The starting design is a 67-residue helical minibinder against a bacterial N-acylneuraminate cytidylyltransferase.

Target sequence: MIPAERMICPGWQESRMSRIAVIPARGGSKGIPKKNLALLQGQPMISYTIHAARQSGLFDGILVSSDDPEILDYAMGCGVLGVQRPAELARDDSPTEPTVLHAMDWWAEAQRSEPEVVCLLQPTSPLRTSRDILDAEKLFTQCGADSLLSVTEKREFHWRVDGGRAIPAWDISHRPRRQKLEPIYVENGAIYITRSPIYREQKNRLGGKMVLYPMPPERSVDIDEPFDLRLAEGLLHSQGIQS

Starting binder sequence: MALEDMQQAAQEFLRKNPDMSEEDLRKALKKMAEDFAKKNPSIPEKIFLEFADFVLEVFLRVKERNQ

A model of the two together, with the target as the first chain:
Amino acid sequence: MIPAERMICPGWQESRMSRIAVIPARGGSKGIPKKNLALLQGQPMISYTIHAARQSGLFDGILVSSDDPEILDYAMGCGVLGVQRPAELARDDSPTEPTVLHAMDWWAEAQRSEPEVVCLLQPTSPLRTSRDILDAEKLFTQCGADSLLSVTEKREFHWRVDGGRAIPAWDISHRPRRQKLEPIYVENGAIYITRSPIYREQKNRLGGKMVLYPMPPERSVDIDEPFDLRLAEGLLHSQGIQS
Amino acid sequence: MALEDMQQAAQEFLRKNPDMSEEDLRKALKKMAEDFAKKNPSIPEKIFLEFADFVLEVFLRVKERNQ
Repeated sequence: MIPAERMICPGWQESRMSRIAVIPARGGSKGIPKKNLALLQGQPMISYTIHAARQSGLFDGILVSSDDPEILDYAMGCGVLGVQRPAELARDDSPTEPTVLHAMDWWAEAQRSEPEVVCLLQPTSPLRTSRDILDAEKLFTQCGADSLLSVTEKREFHWRVDGGRAIPAWDISHRPRRQKLEPIYVENGAIYITRSPIYREQKNRLGGKMVLYPMPPERSVDIDEPFDLRLAEGLLHSQGIQS
Repeated sequence: MALEDMQQAAQEFLRKNPDMSEEDLRKALKKMAEDFAKKNPSIPEKIFLEFADFVLEVFLRVKERNQ
């Protein structure tokens, strides 16, 4: 059955929504000094995310938001846009959503139109690829989602503490094999795709109809400590991916 | 995109002219922004001018740190 909108509109040139990528990369870091510029296989860590976003071909604009002129200079040299992050949004405890909203405001002013979809790509997930971005976008569109987050599937024996009591998330009288556990999906921070009204109305990267994009553990590494860089280098080498 | 194109042109100009005075760099980048704005009327000239200033300021701040 042909949708009524397709029968009325001449062509469907507007079926592709406008999209921007936002890469938040403040200069300050605790575990690894200058983390976003720290070398991973001889390239600044942030370069992996910039290249993945560019190679996807999905974005009308790719924006690196930073308070650090060295990060901004590097990003602009890679052919993506630098956005000056206000100092109040660059504190250690600053949430990410205000940074994304700031980048959206900048883009909307520059283009005189609101981006329809915003993709948050955290540079601390350097092993997320352009294919991951493409596959996540495809899923987002096919499901009619309002937001999407990338996740890693886990099968673990989980416990919580409530009022000083240990509470298992599984039946301790019938310990299953790990493979038989119901999976839990843990967000890995690598990809968030969100319709702009969710950010504007709820100040949140997540909302509405939410969809999960599962990623394998070897592409889900989050860089916080020097060991994480060594792990990521080993995974890049074993995958045969050099650029 | 016109802003990315101007950014690339500005960075290349700055890299090729390391000994040019700040005053002359600012004049050159302002002219570049004006030229890009003429060819891209969908983006306000103010945006090109502000972005050119931003690119220059980033360059100067990095240069200062490396001294």

The binder's first and third helices lie against the target helix carrying Pro69, Leu72, Asp73 and Met76, and the strand around Leu81. The start of binder helix 3 also reaches a second target helix, near Trp106 and Ala110. All structures and binding changes here come from a computer model, not from experiments. Each candidate edits the template, meaning the best binder so far.

What happens with Q7R/I47P/V62I? Binder Gln7 hydrogen-bonds to the backbone of target Met76 and Val80. Binder Ile47 touches target Glu109 and Ala110, and binder Val62 meets target Pro69, Glu70 and Asp73.

Prediction: A large predicted loss. The model cannot place the candidate reliably. Proline may disrupt helix 3 and arginine may fit the backbone site poorly, but the effects cannot be separated.

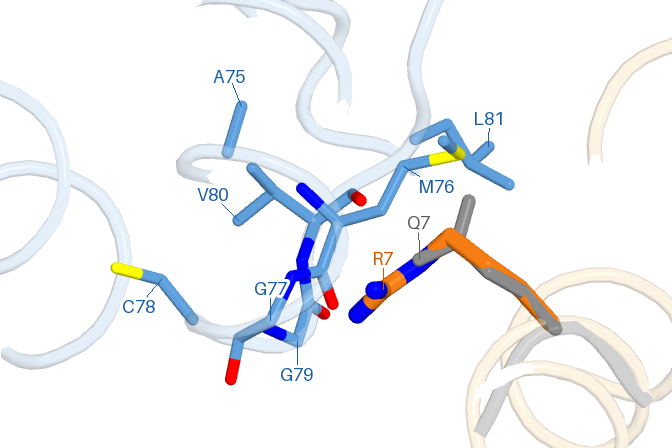
Q7R near target Met76 and Val80, with the old side chain gray, the new one orange and target residues blue. Throughout, dashed lines are the polar contacts of just the one model drawn; only those that persist from model to model count as bonds in the text.

How does Q11L/I47F/R61F fare? Binder Gln11 touches target Met76 and hydrogen-bonds to the backbone of Asp73 and Gly77. Binder Ile47 lies against target Glu109 and Ala110, and binder Arg61 against target Pro69.

Prediction: The edits are predicted to improve binding, and this becomes the template. Binder Leu11 keeps only target Met76, binder Phe61 stays on target Pro69, and binder Phe47 adds target Trp106. Greater nonpolar contact may outweigh the lost hydrogen bonds and binder Arg65's lost salt bridge to target Asp68.

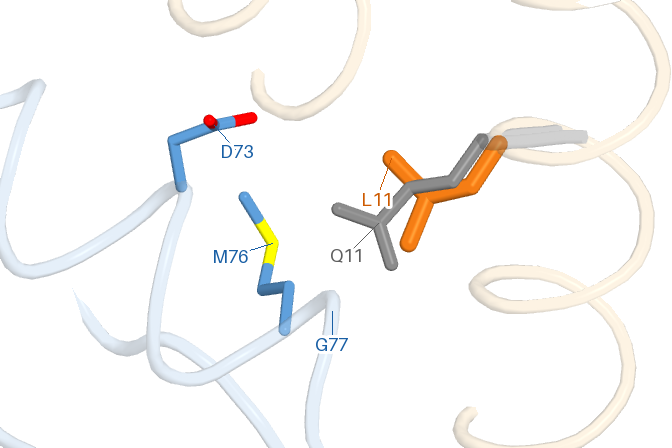
Q11L beside target Asp73, Met76 and Gly77.

What about Q7N/F51D? Binder Gln7 now touches target Met76 and Leu81 and bonds to the backbone of Val80 and Gly82. Binder Phe51 rests on target Leu81 and Trp106.

Prediction: The candidate is far less likely to bind, by the model, and has no dependable pose. Aspartate would put a charge against a nonpolar patch, while asparagine may be too short for glutamine's hydrogen bonds.

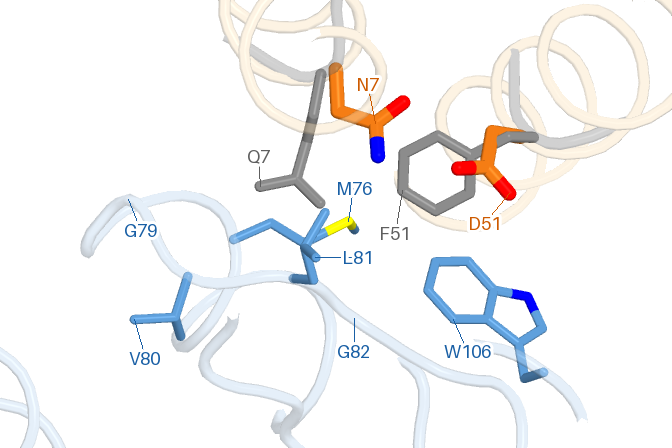
Q7N/F51D with target Val80, Leu81, Gly82 and Trp106.

What does E4L/V58M do? Binder Glu4 touches target Leu81, while binder Val58 nestles among target Pro69, Leu72, Asp73 and Met76.

Prediction: A predicted loss, with the binder sitting differently. Its Leu4 now meets target Met76, Gly82 and Gln84, and its Met58 moves to target Leu81 and Trp107. The longer methionine may not fit the site that holds valine.

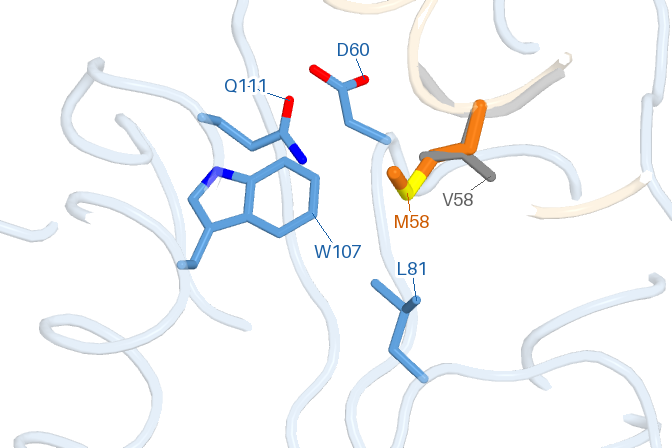
V58M near target Leu81 and Trp107.

How does the model judge L3F/P44Q/F47M? Binder Leu3 grazes target Leu81, Trp106, Ala110 and Gln111. Binder Pro44 touches target Arg112, and binder Phe47 covers target Trp106, Glu109 and Ala110.

Prediction: These edits are predicted to impair binding greatly, and the pose changes. Binder Phe3 lands on target Asp73, Met76 and Gly77, binder Met47 touches target Gly77, and binder Gln44 finds no lasting partner. Together they may undo the fit around target Trp106.

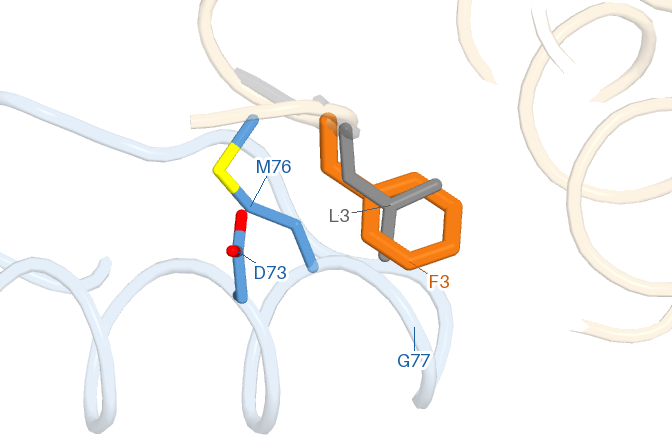
L3F with target Asp73, Met76 and Gly77.

What follows from L3E/F61I/R65K? Binder Leu3 skims the patch around target Trp106, binder Phe61 touches target Pro69, and binder Arg65 forms a salt bridge with target Glu70.

Prediction: The predicted loss is large, and no reliable pose emerges. Glutamate beside a largely nonpolar patch is a plausible cause, though the other edits may contribute.

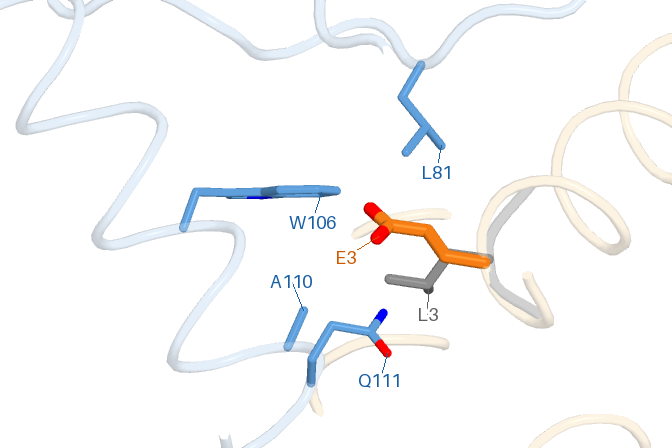
L3E near target Leu81, Trp106, Ala110 and Gln111.

How does Q7R/F51Q compare? Binder Gln7 bonds to the backbone of target Val80 and Gly82, and binder Phe51 lies against target Leu81 and Trp106.

Prediction: By the model, binding is much less likely, and the placement is uncertain. Even without a charge, glutamine probably cannot replace the ring's nonpolar surface, and arginine may again disturb the backbone bonds.

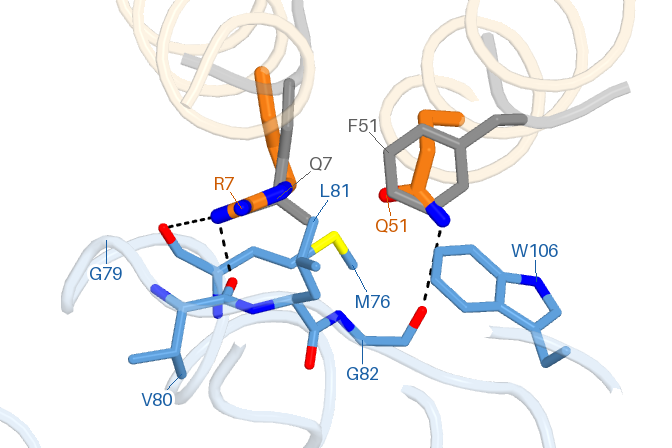
Q7R/F51Q with target Val80, Leu81, Gly82 and Trp106.

What is the effect of M1R/M32I? Binder Met1 touches target Trp107, while binder Met32, in helix 2, has no persistent contact with the target.

Prediction: A predicted gain, so both edits join the template. Binder Arg1 only brushes target Asp60 and Trp107, binder Ile32 stays off the interface, and binder Glu50 comes near the like-charged target Glu109. These contacts do not explain the gain.

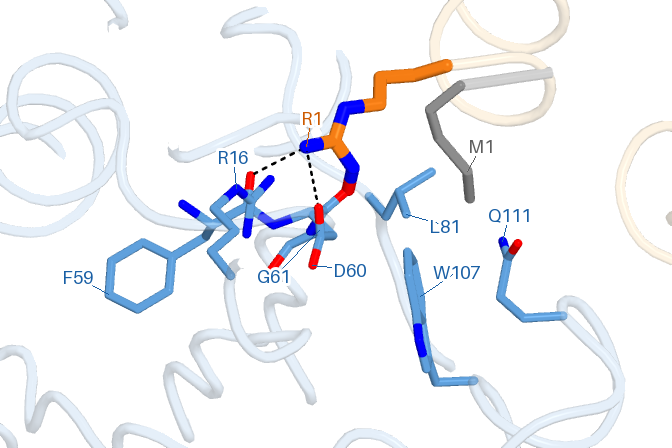
M1R near target Asp60 and Trp107.

What comes of F47Y/F61M? Binder Phe47 contacts target Trp106, Glu109 and Ala110, and binder Phe61 contacts target Pro69.

Prediction: Binding is predicted to be much impaired. Binder Met61 keeps target Pro69, and binder Arg65 regains target Asp68. However, binder Tyr47 and Leu3 both lose target Trp106, and binder Gln7 loses target Leu81 and Gly82. Tyrosine's hydroxyl may shift the ring and loosen neighboring contacts.

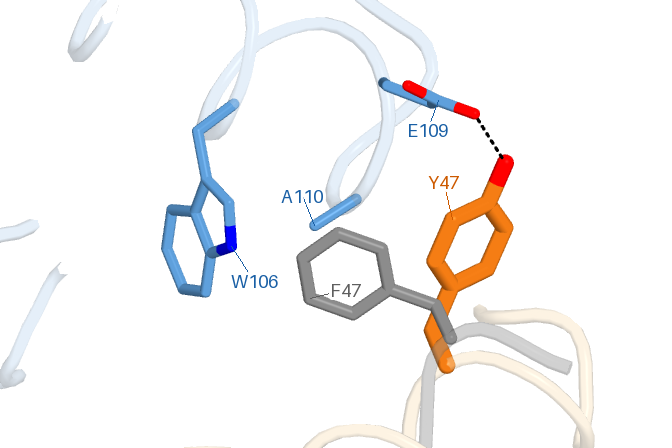
F47Y beside target Trp106, Glu109 and Ala110.

How does R1K/V58A turn out? Binder Arg1 lightly touches target Asp60 and Trp107, and binder Val58 sits between target Pro69, Leu72, Asp73 and Met76.

Prediction: A large predicted loss, with no trustworthy pose. Lysine preserves the charge, so the likelier cause is alanine leaving a gap against the target helix.

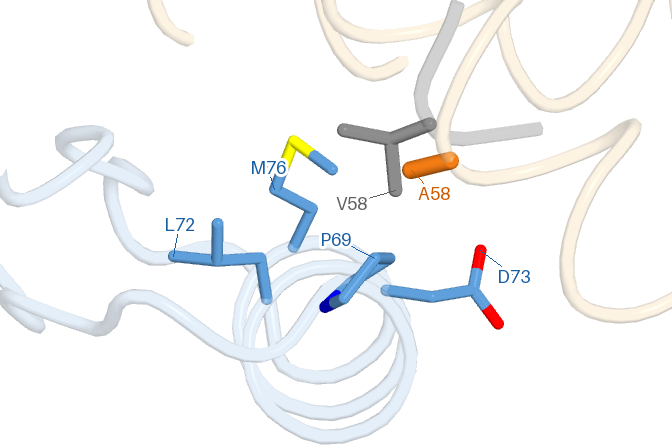
V58A among target Pro69, Leu72, Asp73 and Met76.

What about R1A/V62Q? Binder Arg1 grazes target Asp60 and Trp107, while binder Val62 leans on target Pro69, Glu70 and Asp73.

Prediction: This candidate is much less likely to bind, by the model. Binder Ala1 makes no sustained contact. Binder Gln62 keeps target Glu70 and Asp73 and bonds to the Glu70 backbone, but leaves Pro69. A hydrogen bond may not repay the loss of compact nonpolar contact.

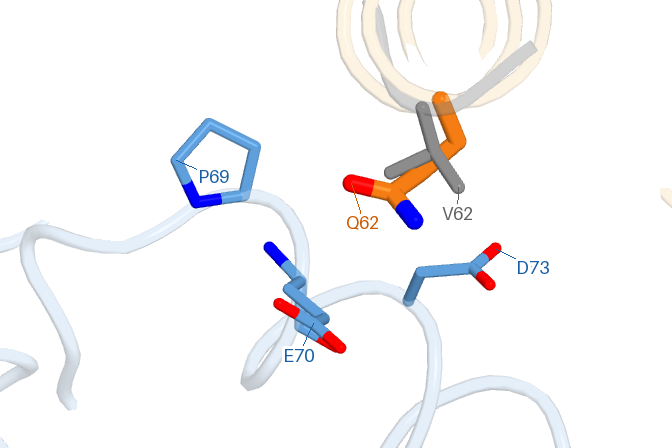
V62Q with target Pro69, Glu70 and Asp73.

What does F47I/F54V change? Binder Phe47 touches target Trp106, Glu109 and Ala110, and binder Phe54 spans target Leu72, Met76, Gly82 and Gln84.

Prediction: The pair brings a large predicted loss. Binder Ile47 misses target Trp106, and binder Val54 only just reaches target Gln84. The smaller side chains probably leave both sites underfilled, despite a new salt bridge from binder Lys46 to target Glu109.

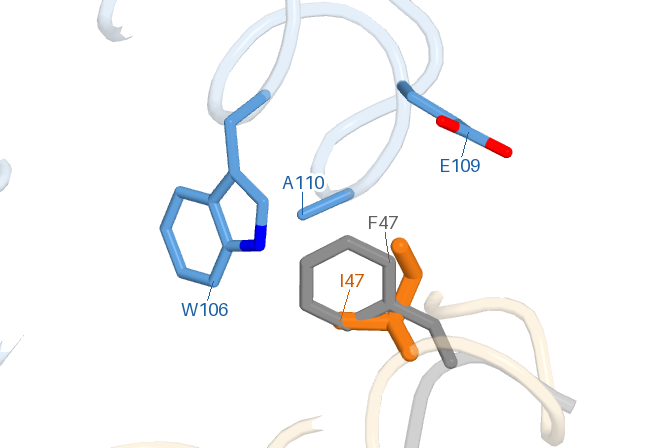
F47I beside target Trp106, Glu109 and Ala110.

How does L3W/S42Q fare? Binder Leu3 rests on target Trp106, and binder Ser42, in a loop, skims target Ala110 and Arg112.

Prediction: The edits are predicted to impair binding severely. Binder Trp3 contacts target Leu81, Trp106 and Ala110 and bonds to the Ala110 backbone, while binder Gln42 brushes target Arg112. Yet binder Phe47 loses target Trp106 and Ala110, and binder Pro44 loses target Arg112. The bulky tryptophan may crowd out its neighbors.

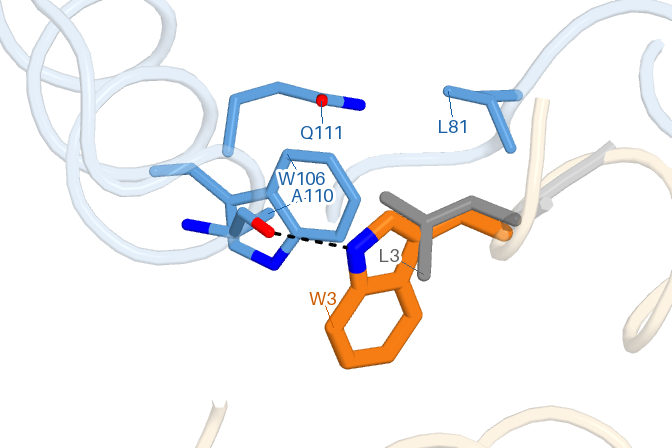
L3W with target Leu81, Trp106 and Ala110.

What happens with R1Q/E4R/Q7D? Binder Arg1 brushes target Asp60 and Trp107, binder Glu4 touches target Leu81, and binder Gln7 bonds to the backbone of target Val80 and Gly82.

Prediction: Binding becomes far less likely, by the model, which settles on no clear pose. Aspartate cannot donate hydrogen bonds as glutamine does, although the charge changes at binder positions 1 and 4 could also matter.

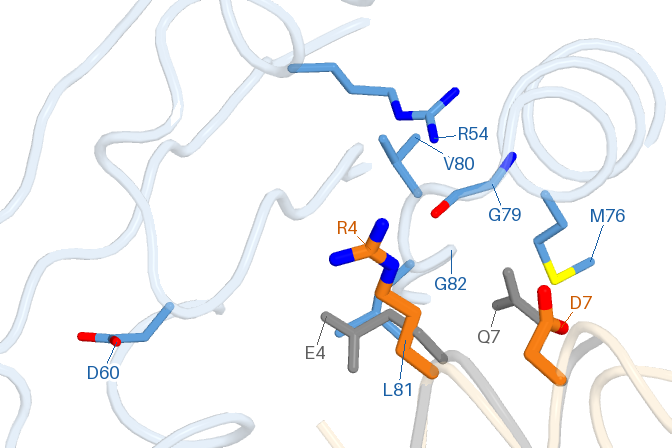
E4R/Q7D near target Met76, Val80, Leu81 and Gly82.

How does R1N/Q7N compare? Binder Arg1 lies loosely by target Asp60 and Trp107. Binder Gln7 touches target Met76 and Leu81 and bonds to the backbone of Val80 and Gly82.

Prediction: The result is a large predicted loss. Binder Asn1 bonds to the backbone of target Asp60. Binder Asn7 touches target Met76 and bonds to its backbone, but no longer reaches the strand. This suggests that length matters as well as the amide group.

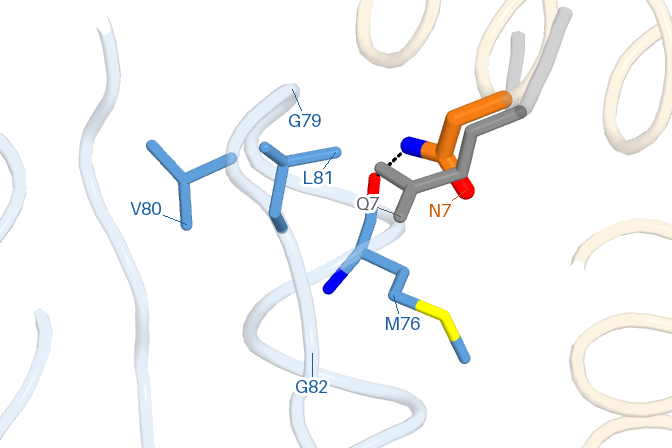
Q7N beside target Met76, Val80 and Gly82.

What follows from R1F/L11F/F61M? Binder Arg1 grazes target Asp60 and Trp107, binder Leu11 touches target Met76, and binder Phe61 touches target Pro69.

Prediction: Binding is predicted to be strongly impaired. Binder Phe1 meets target Leu81, Trp107 and Gln111, binder Phe11 adds target Gly77, and binder Met61 retains target Pro69. Binder Arg15 and Arg65 gain salt bridges to target Asp73 and Asp68, respectively, while binder Phe54 loses target Met76. The contacts offer no clear explanation.

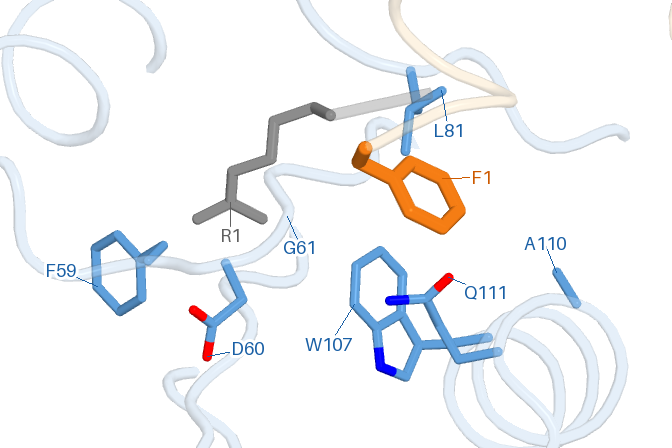
R1F near target Leu81, Trp107 and Gln111.

What is the effect of R1F/E4Y/S42A? Binder Arg1 skims target Asp60 and Trp107, binder Glu4 contacts target Leu81, and binder Ser42 brushes target Ala110 and Arg112.

Prediction: A large predicted loss accompanies a different pose. Binder Phe1 moves to target Pro69, Asp73 and Met76, binder Tyr4 meets target Met76 and Gly82 through Gln84, and binder Ala42 has no stable partner. The new rings may compete for the surface that helix 3 occupies in the template.

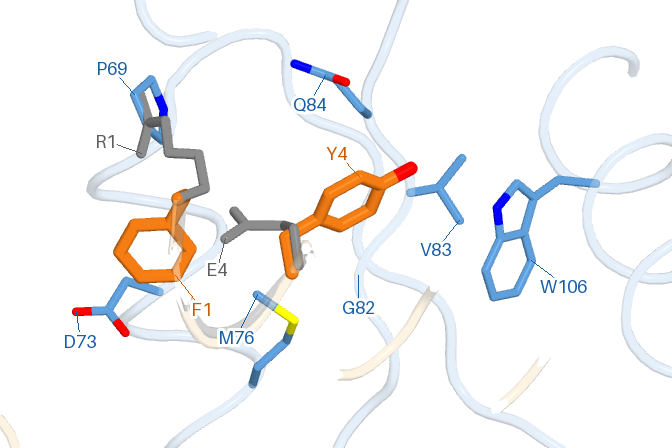
R1F/E4Y with target Pro69, Asp73, Met76 and Gln84.

What does P41Q/F61E do? Binder Pro41, in a loop, lightly touches target Arg112, and binder Phe61 lies against target Pro69.

Prediction: The candidate is more likely to bind, by the model, and becomes the template. Binder Gln41 still grazes target Arg112, and binder Glu61 keeps target Pro69. Binder Arg65 trades target Glu70 for Asp68 and touches Pro69, while binder Phe54 loses target Met76. Glutamate may help position Arg65, a helical turn away, but the Asp68 bridge also appears in losing candidates, so the cause is uncertain.

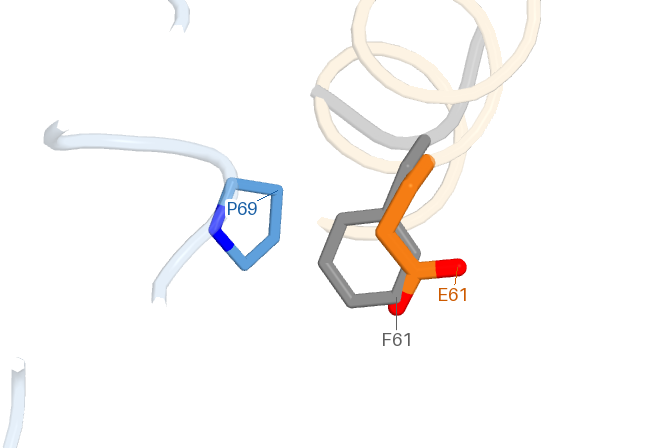
F61E beside target Pro69.

This last template is the best design overall. It carries M1R/Q11L/M32I/P41Q/I47F/R61E relative to the start, with a large predicted gain and a confidently modelled interface.

Final binder sequence: RALEDMQQAALEFLRKNPDMSEEDLRKALKKIAEDFAKKNQSIPEKFFLEFADFVLEVFLEVKERNQ

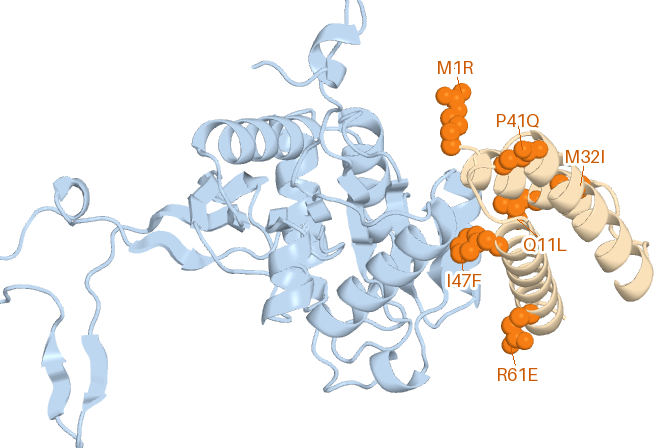
The final complex, with the target pale blue, the binder pale orange and side chains that differ from the start as orange spheres.

Since every candidate combines edits, preferences at single positions are inferences. The predictions favor phenylalanine at binder positions 47, 51 and 54, covering the target surface from Trp106 across Leu81 to Leu72. Compact valines at binder positions 58 and 62 suit the target helix around Pro69 and Asp73. On binder helix 1, the model favors leucines at 3 and 11 against target Trp106 and Met76, Glu4 beside target Leu81, and Gln7, whose amide reaches the target backbone at Met76, Val80 and Gly82.

At the edges, the best design has charged binder residues: Arg1, Glu61 and Arg65, the last paired with target Asp68. The predictions argue against shrinking the phenylalanines or making them polar, resizing the valines, replacing Gln7, or adding bulky rings at the start of helix 1. Extra salt bridges and hydrogen bonds bring no predicted gain in candidates that give up the central contacts.